Scientist: A tyrosine stands where a short loop runs into a helix on our target, a DUF86 domain-containing protein. The binder is a nanobody, numbered sequentially along its chain.

Target: MSREYNLYLRDILEAIGRINRYTRGMNYEEFLANDLVQGGVIRNLMVIGEAVKLIPEPLKCEHADISWRKIAGMRDILIHAYFGIHNEII

Starting nanobody: QVQLVESGGGSVQAGGSLRLSCAASGTNFIILVAGWFRQAPGKEREGVAALSSNGGSTYYADSVKGRFTVSLDNAKNTVYLQMNSLKPEDTALYYCAALARERIGPGTYTYNPYWGQGTQVTVSA

A model of the two together, with the target as the first chain:
């Protein structure tokens, strides 16, 4: 596989970093009350899910520290909610 | 750890109604996205309805628009699917699914998908 697939892995890690930054220091009530932060988290989880589709299985095996099964499950759920969010924005 | 348990399935005649419930239990979690999927025998699993926790979006499959309503009660961590004007083609095993944000330590969070075991809905002509 080419190193171009490592760019998708980088995109995943950067999206994780953004989620952590957006939510730093927020307790449960603060997070639930902040629509912008929730939206930012959801959008970046979608970025992760889309990028994971493009990563071949051999490369996933090289990065066992990433829970690929969890990311695939997240993507399955987010597809429908993301479609609804985009429809309201667009 | 979060566990999803569906209830409310059963048998009903065409034109009838059912309300499915999905109770999420666990500690230190928030539902971000929740919804319902279904699978009829011999068919692929399909998304039925979903919503985001921020209240900004809902999704419905074209085949259920106007008949089904999804909702989330954050205080009870319970997702509902109100199904009206049921048709035989709605017969399927219905699964709850949720994406949760969970606290796993001081200032440390993770995001996990969860699926229920399913509840059967059978609509007779």

How do they meet?

Colleague: CDR1 lies against that tyrosine, the target's Tyr28, and nearby Phe31. CDR2 covers the target's His80 and Ala81, while CDR3 reaches a largely nonpolar helical surface. Every structure and outcome here is computed, and none has been tested experimentally. Each step is compared with the parent, the best design so far.

Scientist: What does Arg101 to Trp do in the binder's CDR3?

Colleague: The prediction is essentially unchanged, so the parent stays. Arginine rests against the target's Phe31. Tryptophan keeps that contact and adds Asn27, to no evident advantage.

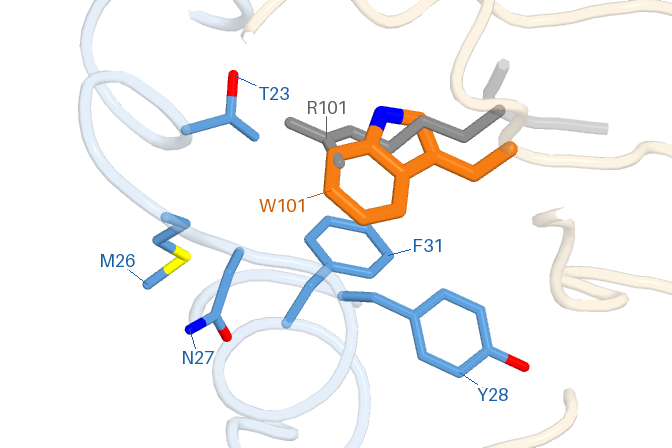
Arg101 to Trp near the target's Asn27 and Phe31, with the old side chain gray, the new one orange and target residues blue. The close-ups each come from a single predicted structure, whose polar contacts are dashed; the text goes by what most predictions agree on, which may be fewer bonds.

Scientist: And Arg101 to Met, with Ala50 to Val in CDR2?

Colleague: That is a large predicted gain, and it becomes the parent. Valine, like alanine, contacts the target's His80 and Ala81. Methionine keeps the target's Phe31, adds Thr23 and makes a backbone hydrogen bond to Tyr28, as the binder's Asn28 and Arg103 now also do. Both substitutions plausibly improve nonpolar packing, but this step cannot divide the credit.

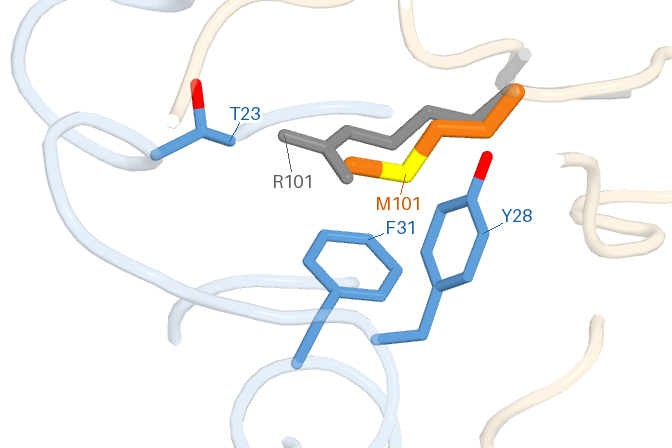
Arg101 to Met beside the target's Thr23, Tyr28 and Phe31.

Scientist: What about Leu99 to Arg in CDR3?

Colleague: It is expected to hurt badly and is discarded. Leucine nestles against the target's Met74 and Leu78, whereas the arginine variant has no reliable placement. Burying a charge against those greasy side chains is probably costly.

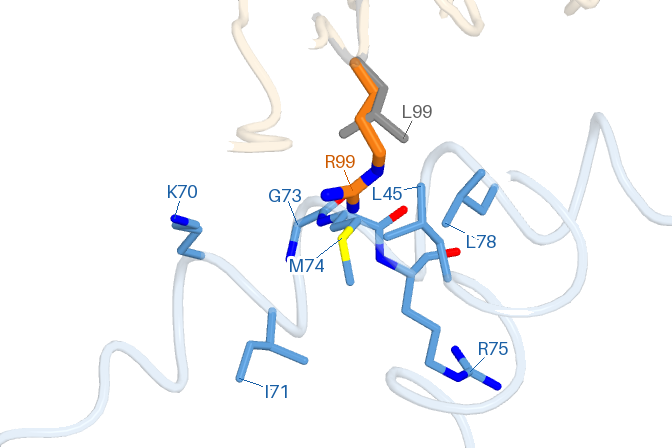
Leu99 to Arg, overlaid on the parent's pose, near the target's Met74 and Leu78.

Scientist: Tyr109 to Leu, further along that loop?

Colleague: A far poorer predicted binder, so tyrosine stays. It lies against the target's Thr23 and Tyr28 and hydrogen bonds to the Met26 backbone. Leucine retains only Thr23, and the binder's Phe29 and Met101 lose their backbone bonds to the target's Tyr28. The tyrosine seems to brace this corner.

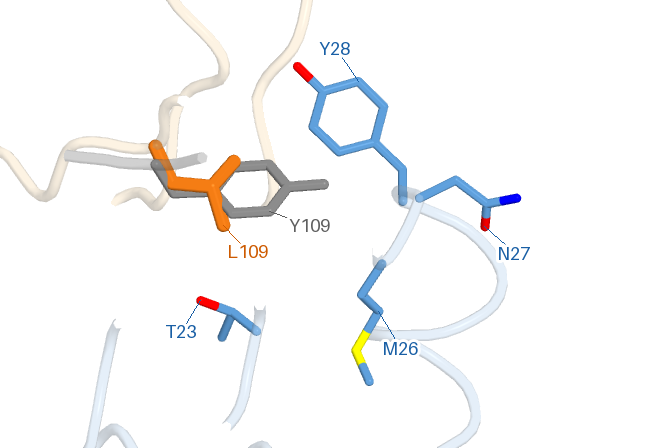
Tyr109 to Leu beside the target's Thr23, Met26 and Tyr28.

Scientist: Suppose it is Tyr109 to Trp, with Asn54 to Tyr in CDR2?

Colleague: The pair is a predicted loss and is dropped. Tryptophan keeps the target's Tyr28 but gives up Thr23 and the Met26 bond. The new tyrosine still touches the target's Gln38, but lacks asparagine's backbone bond to it and its contact with Asp35. Either substitution could be responsible.

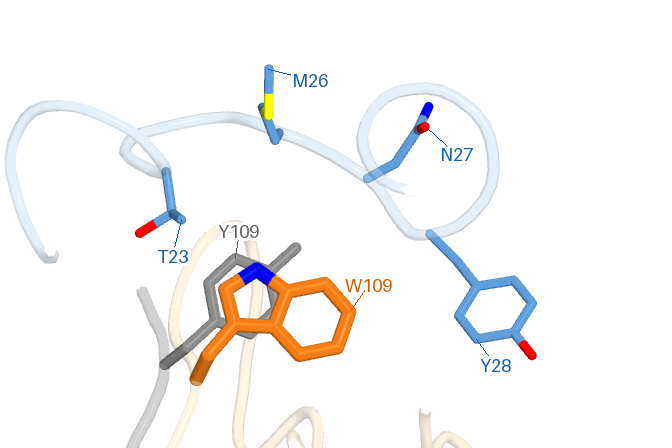
Tyr109 to Trp near the target's Thr23, Met26 and Tyr28.

Scientist: How does Ala98 to Val fare in CDR3?

Colleague: It makes no real predicted difference, and alanine remains. Both side chains only graze the target's Ile77, so the extra bulk apparently finds little to do.

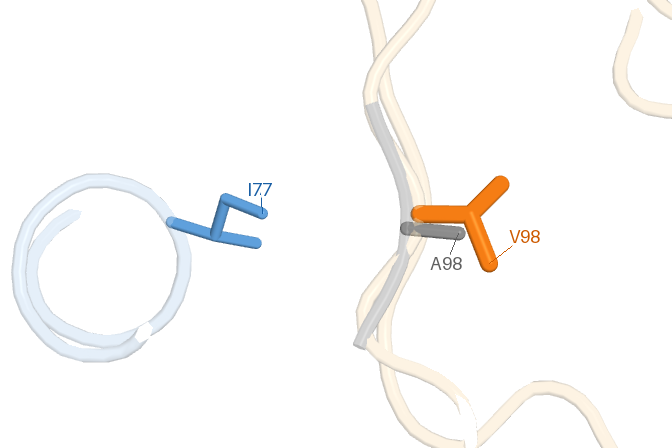
Ala98 to Val beside the target's Ile77.

Scientist: What of Met101 to Arg with Tyr111 to Phe, both in CDR3?

Colleague: They bring a large predicted loss, and neither is kept. Phenylalanine preserves tyrosine's contacts with the target's Ile19, Val41 and Leu45. Arginine holds only the target's Phe31, losing Thr23, and the backbone bonds to Tyr28 from binder positions 28, 29, 101 and 103 disappear. That points toward arginine without clearing phenylalanine.

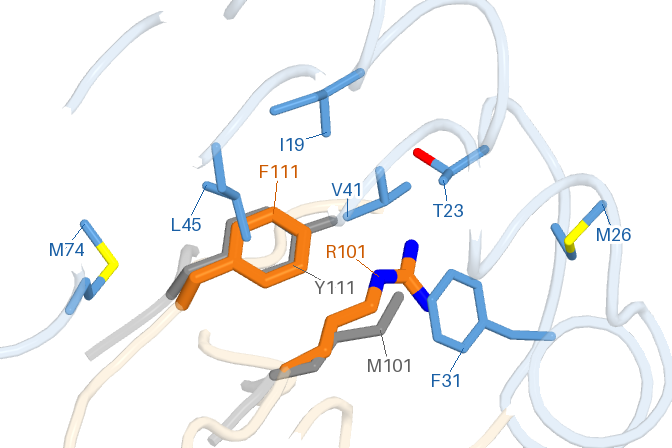
Met101 to Arg and Tyr111 to Phe among the target's Ile19, Thr23, Phe31, Val41 and Leu45.

Scientist: And the CDR3 neighbors, Asn112 to Glu and Pro113 to Phe?

Colleague: Together they give a better predicted binder, the new parent. Asparagine simply touched the target's Lys70, whereas glutamate forms a salt bridge with it. Phenylalanine keeps proline's contacts with the target's Gly73 and Met74 and trades Lys70 for Ile77. Glycine has no side chain, which may leave room for the ring. The pair comes out ahead despite some lost contacts with the target's Gln38 and Ile42, though neither substitution is tested alone.

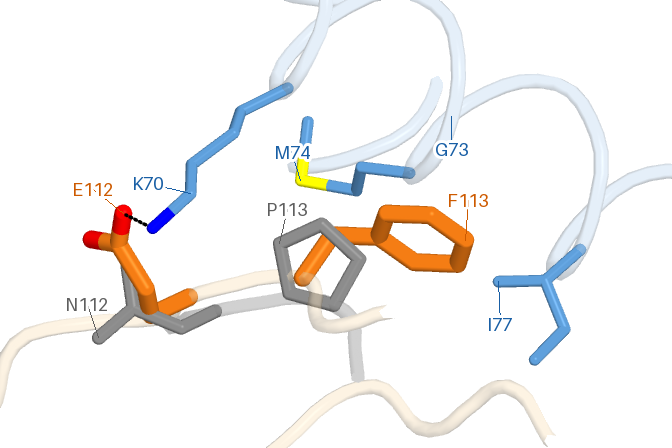
Asn112 to Glu and Pro113 to Phe against the target's Lys70, Gly73, Met74 and Ile77.

Scientist: What happens with Tyr59 to Arg in CDR2, plus Leu99 to Phe?

Colleague: A far poorer predicted binder results, and the parent stands. Tyrosine lay against the target's His80 and Gly84, and leucine against Met74 and Leu78, but the variant has no dependable pose. Arginine may be a poor replacement for the ring, or phenylalanine may not fit leucine's space.

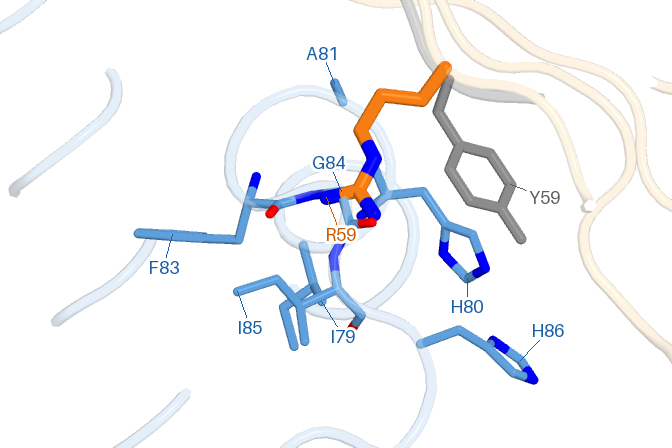
Tyr59 to Arg, overlaid on the parent's pose, near the target's His80 and Gly84.

Scientist: Ser52 to Gln, in CDR2?

Colleague: That is expected to hurt, so serine stays. It sits against the target's Tyr82. Glutamine instead reaches Ile42 and Ala81, hydrogen bonding to the latter's backbone, while the binder's Ser57 also loses touch with the target's Tyr82. The new bond apparently does not repay what is displaced.

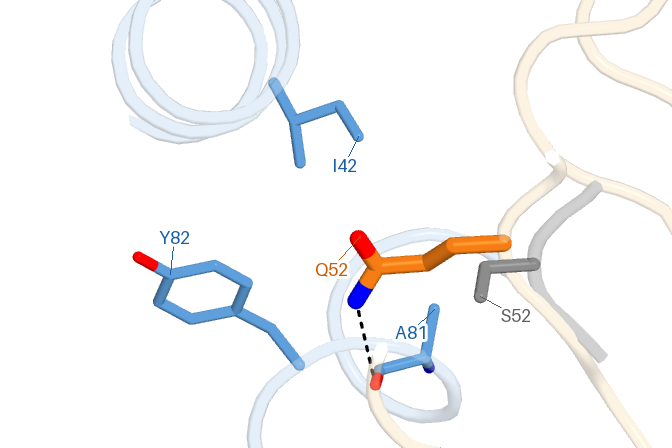
Ser52 to Gln beside the target's Ile42, Ala81 and Tyr82.

Scientist: What if we go from Val50 to Ala again?

Colleague: The predicted loss is large, and valine is retained. It touches the target's His80 and Ala81, while alanine now reaches only Ala81. The binder's Phe29 also loses its backbone bond to the target's Tyr28. This isolates position 50, where valine's extra methyl groups seem to fill useful space.

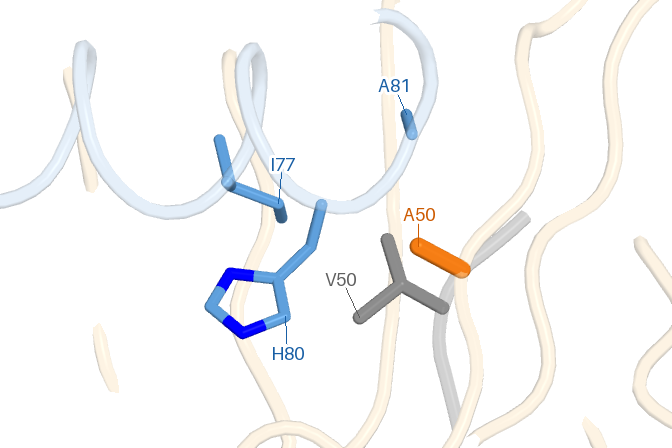
Val50 to Ala near the target's His80 and Ala81.

Scientist: How about Asn54 to Tyr with Tyr59 to Trp?

Colleague: The result is a poorer predicted binder, and it is set aside. Position 54 swaps a hydrogen bond with the target's Gln38 for broad contact with Asp35, Gln38, Gly39, Ile42 and Ile85. Tryptophan adds the target's Phe83 to His80 and Gly84. Binder contacts with the target's Tyr28 and Tyr82 slip elsewhere, but the contacts do not clearly explain the outcome.

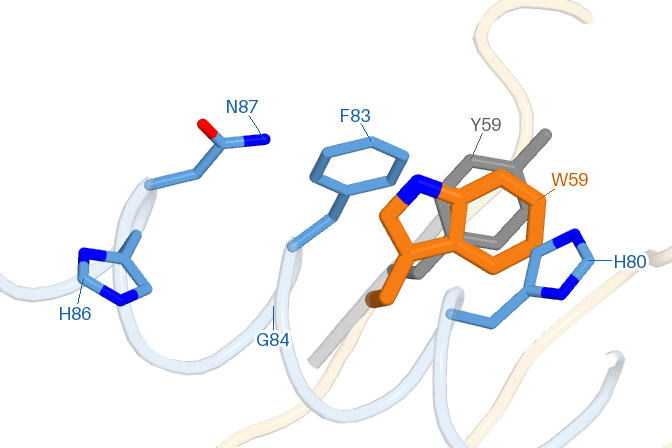
Tyr59 to Trp beside the target's His80, Phe83 and Gly84.

Scientist: And Tyr111 to Phe alone?

Colleague: It is a predicted loss, so tyrosine remains. Both rings meet the target's Ile19, Val41 and Leu45. The hydroxyl appears to matter, although these contacts do not show why.

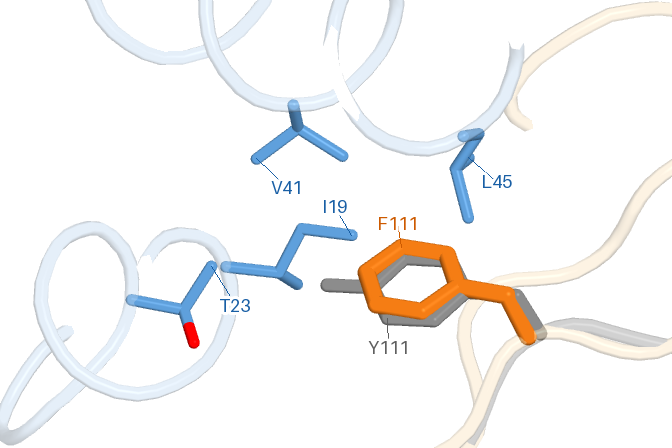
Tyr111 to Phe among the target's Ile19, Val41 and Leu45.

Scientist: What does Met101 to Lys do?

Colleague: It is expected to hurt greatly and is rejected. Methionine lies against the target's Tyr28 and Phe31, with a backbone bond to Tyr28, while the lysine variant cannot be placed with confidence. Positive charge seems unwelcome here, as the arginine reversal suggested. Since tryptophan only matched arginine, methionine's slim, flexible shape probably matters too.

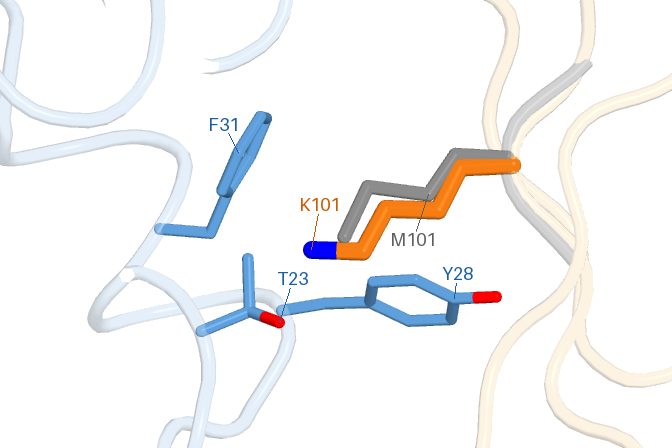
Met101 to Lys, overlaid on the parent's pose, near the target's Tyr28 and Phe31.

Scientist: Asn28 to Trp in CDR1, together with Phe113 to Lys?

Colleague: That makes a much poorer predicted binder, and neither carries forward. The binder's Asn28 had a backbone bond to the target's Tyr28, and phenylalanine covered the target's Gly73, Met74 and Ile77. No trustworthy pose emerges. Lysine would bring charge to a nonpolar patch near the target's Lys70, though tryptophan's bulk could also be to blame.

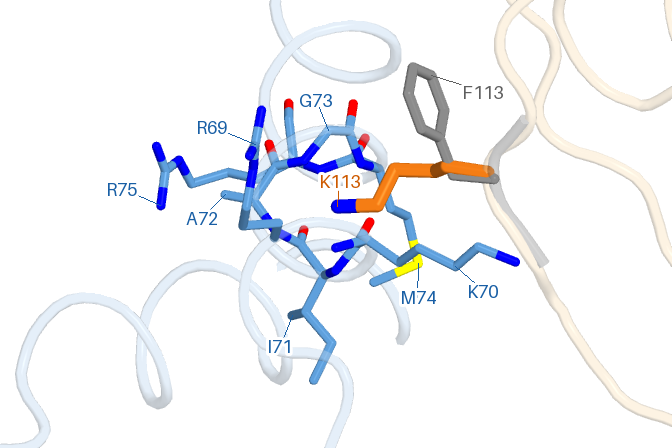
Phe113 to Lys, overlaid on the parent's pose, near the target's Lys70, Gly73 and Met74.

Scientist: And Asn54 to Leu?

Colleague: It is expected to help, and it becomes the parent. Leucine gives up the hydrogen bond to the target's Gln38 and settles against Gln38 and Ile42, while the binder's Ser52 gains a hydrogen bond to the target's Tyr82. A medium-sized nonpolar side chain seems to suit this spot. Tyrosine may be too large, but it appears only alongside other substitutions.

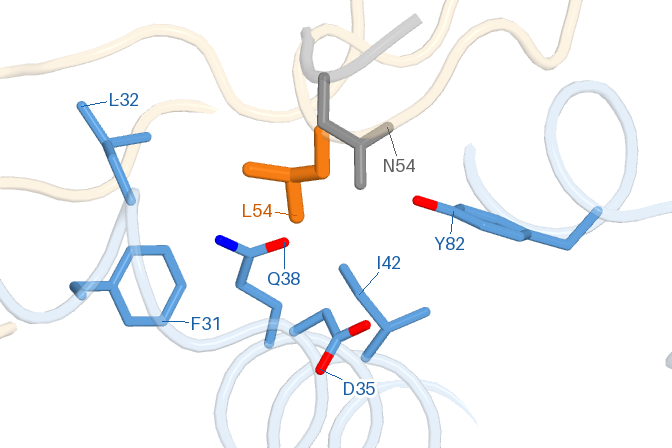
Asn54 to Leu beside the target's Gln38 and Ile42.

Scientist: Which design is best overall?

Colleague: That one, a far better predicted binder than the start, with a confidently modelled interface. It carries Ala50 to Val, Asn54 to Leu, Arg101 to Met, Asn112 to Glu and Pro113 to Phe.

Final nanobody: QVQLVESGGGSVQAGGSLRLSCAASGTNFIILVAGWFRQAPGKEREGVAVLSSLGGSTYYADSVKGRFTVSLDNAKNTVYLQMNSLKPEDTALYYCAALAMERIGPGTYTYEFYWGQGTQVTVSA

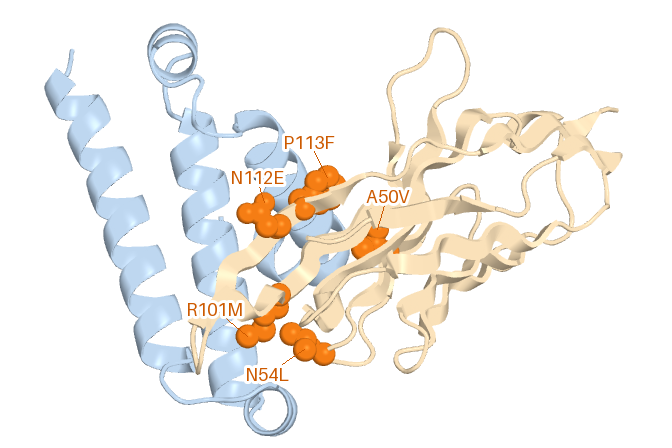
The final complex, with the target pale blue, the binder pale orange and side chains that differ from the start as orange spheres.

Scientist: So what does this target want from a binder?

Colleague: The predictions favor closely fitted nonpolar side chains: Val50 against the target's His80 and Ala81, Leu54 against its Gln38 and Ile42, Leu99 against its Met74 and Leu78, and Met101 against its Tyr28 and Phe31. They favor backbone hydrogen bonds to the target's Tyr28, tyrosines at binder positions 109 and 111, and a small serine at 52. The binder's Glu112 and Phe113 are favored as a pair, meeting the target's Lys70 and the nonpolar patch beside it.

On the binder, they argue against positive charge at 99 or 101, shrinking 50, lengthening 52, and replacing either of those tyrosines. Larger side chains that merely touch more of the target bring no reliable predicted gain.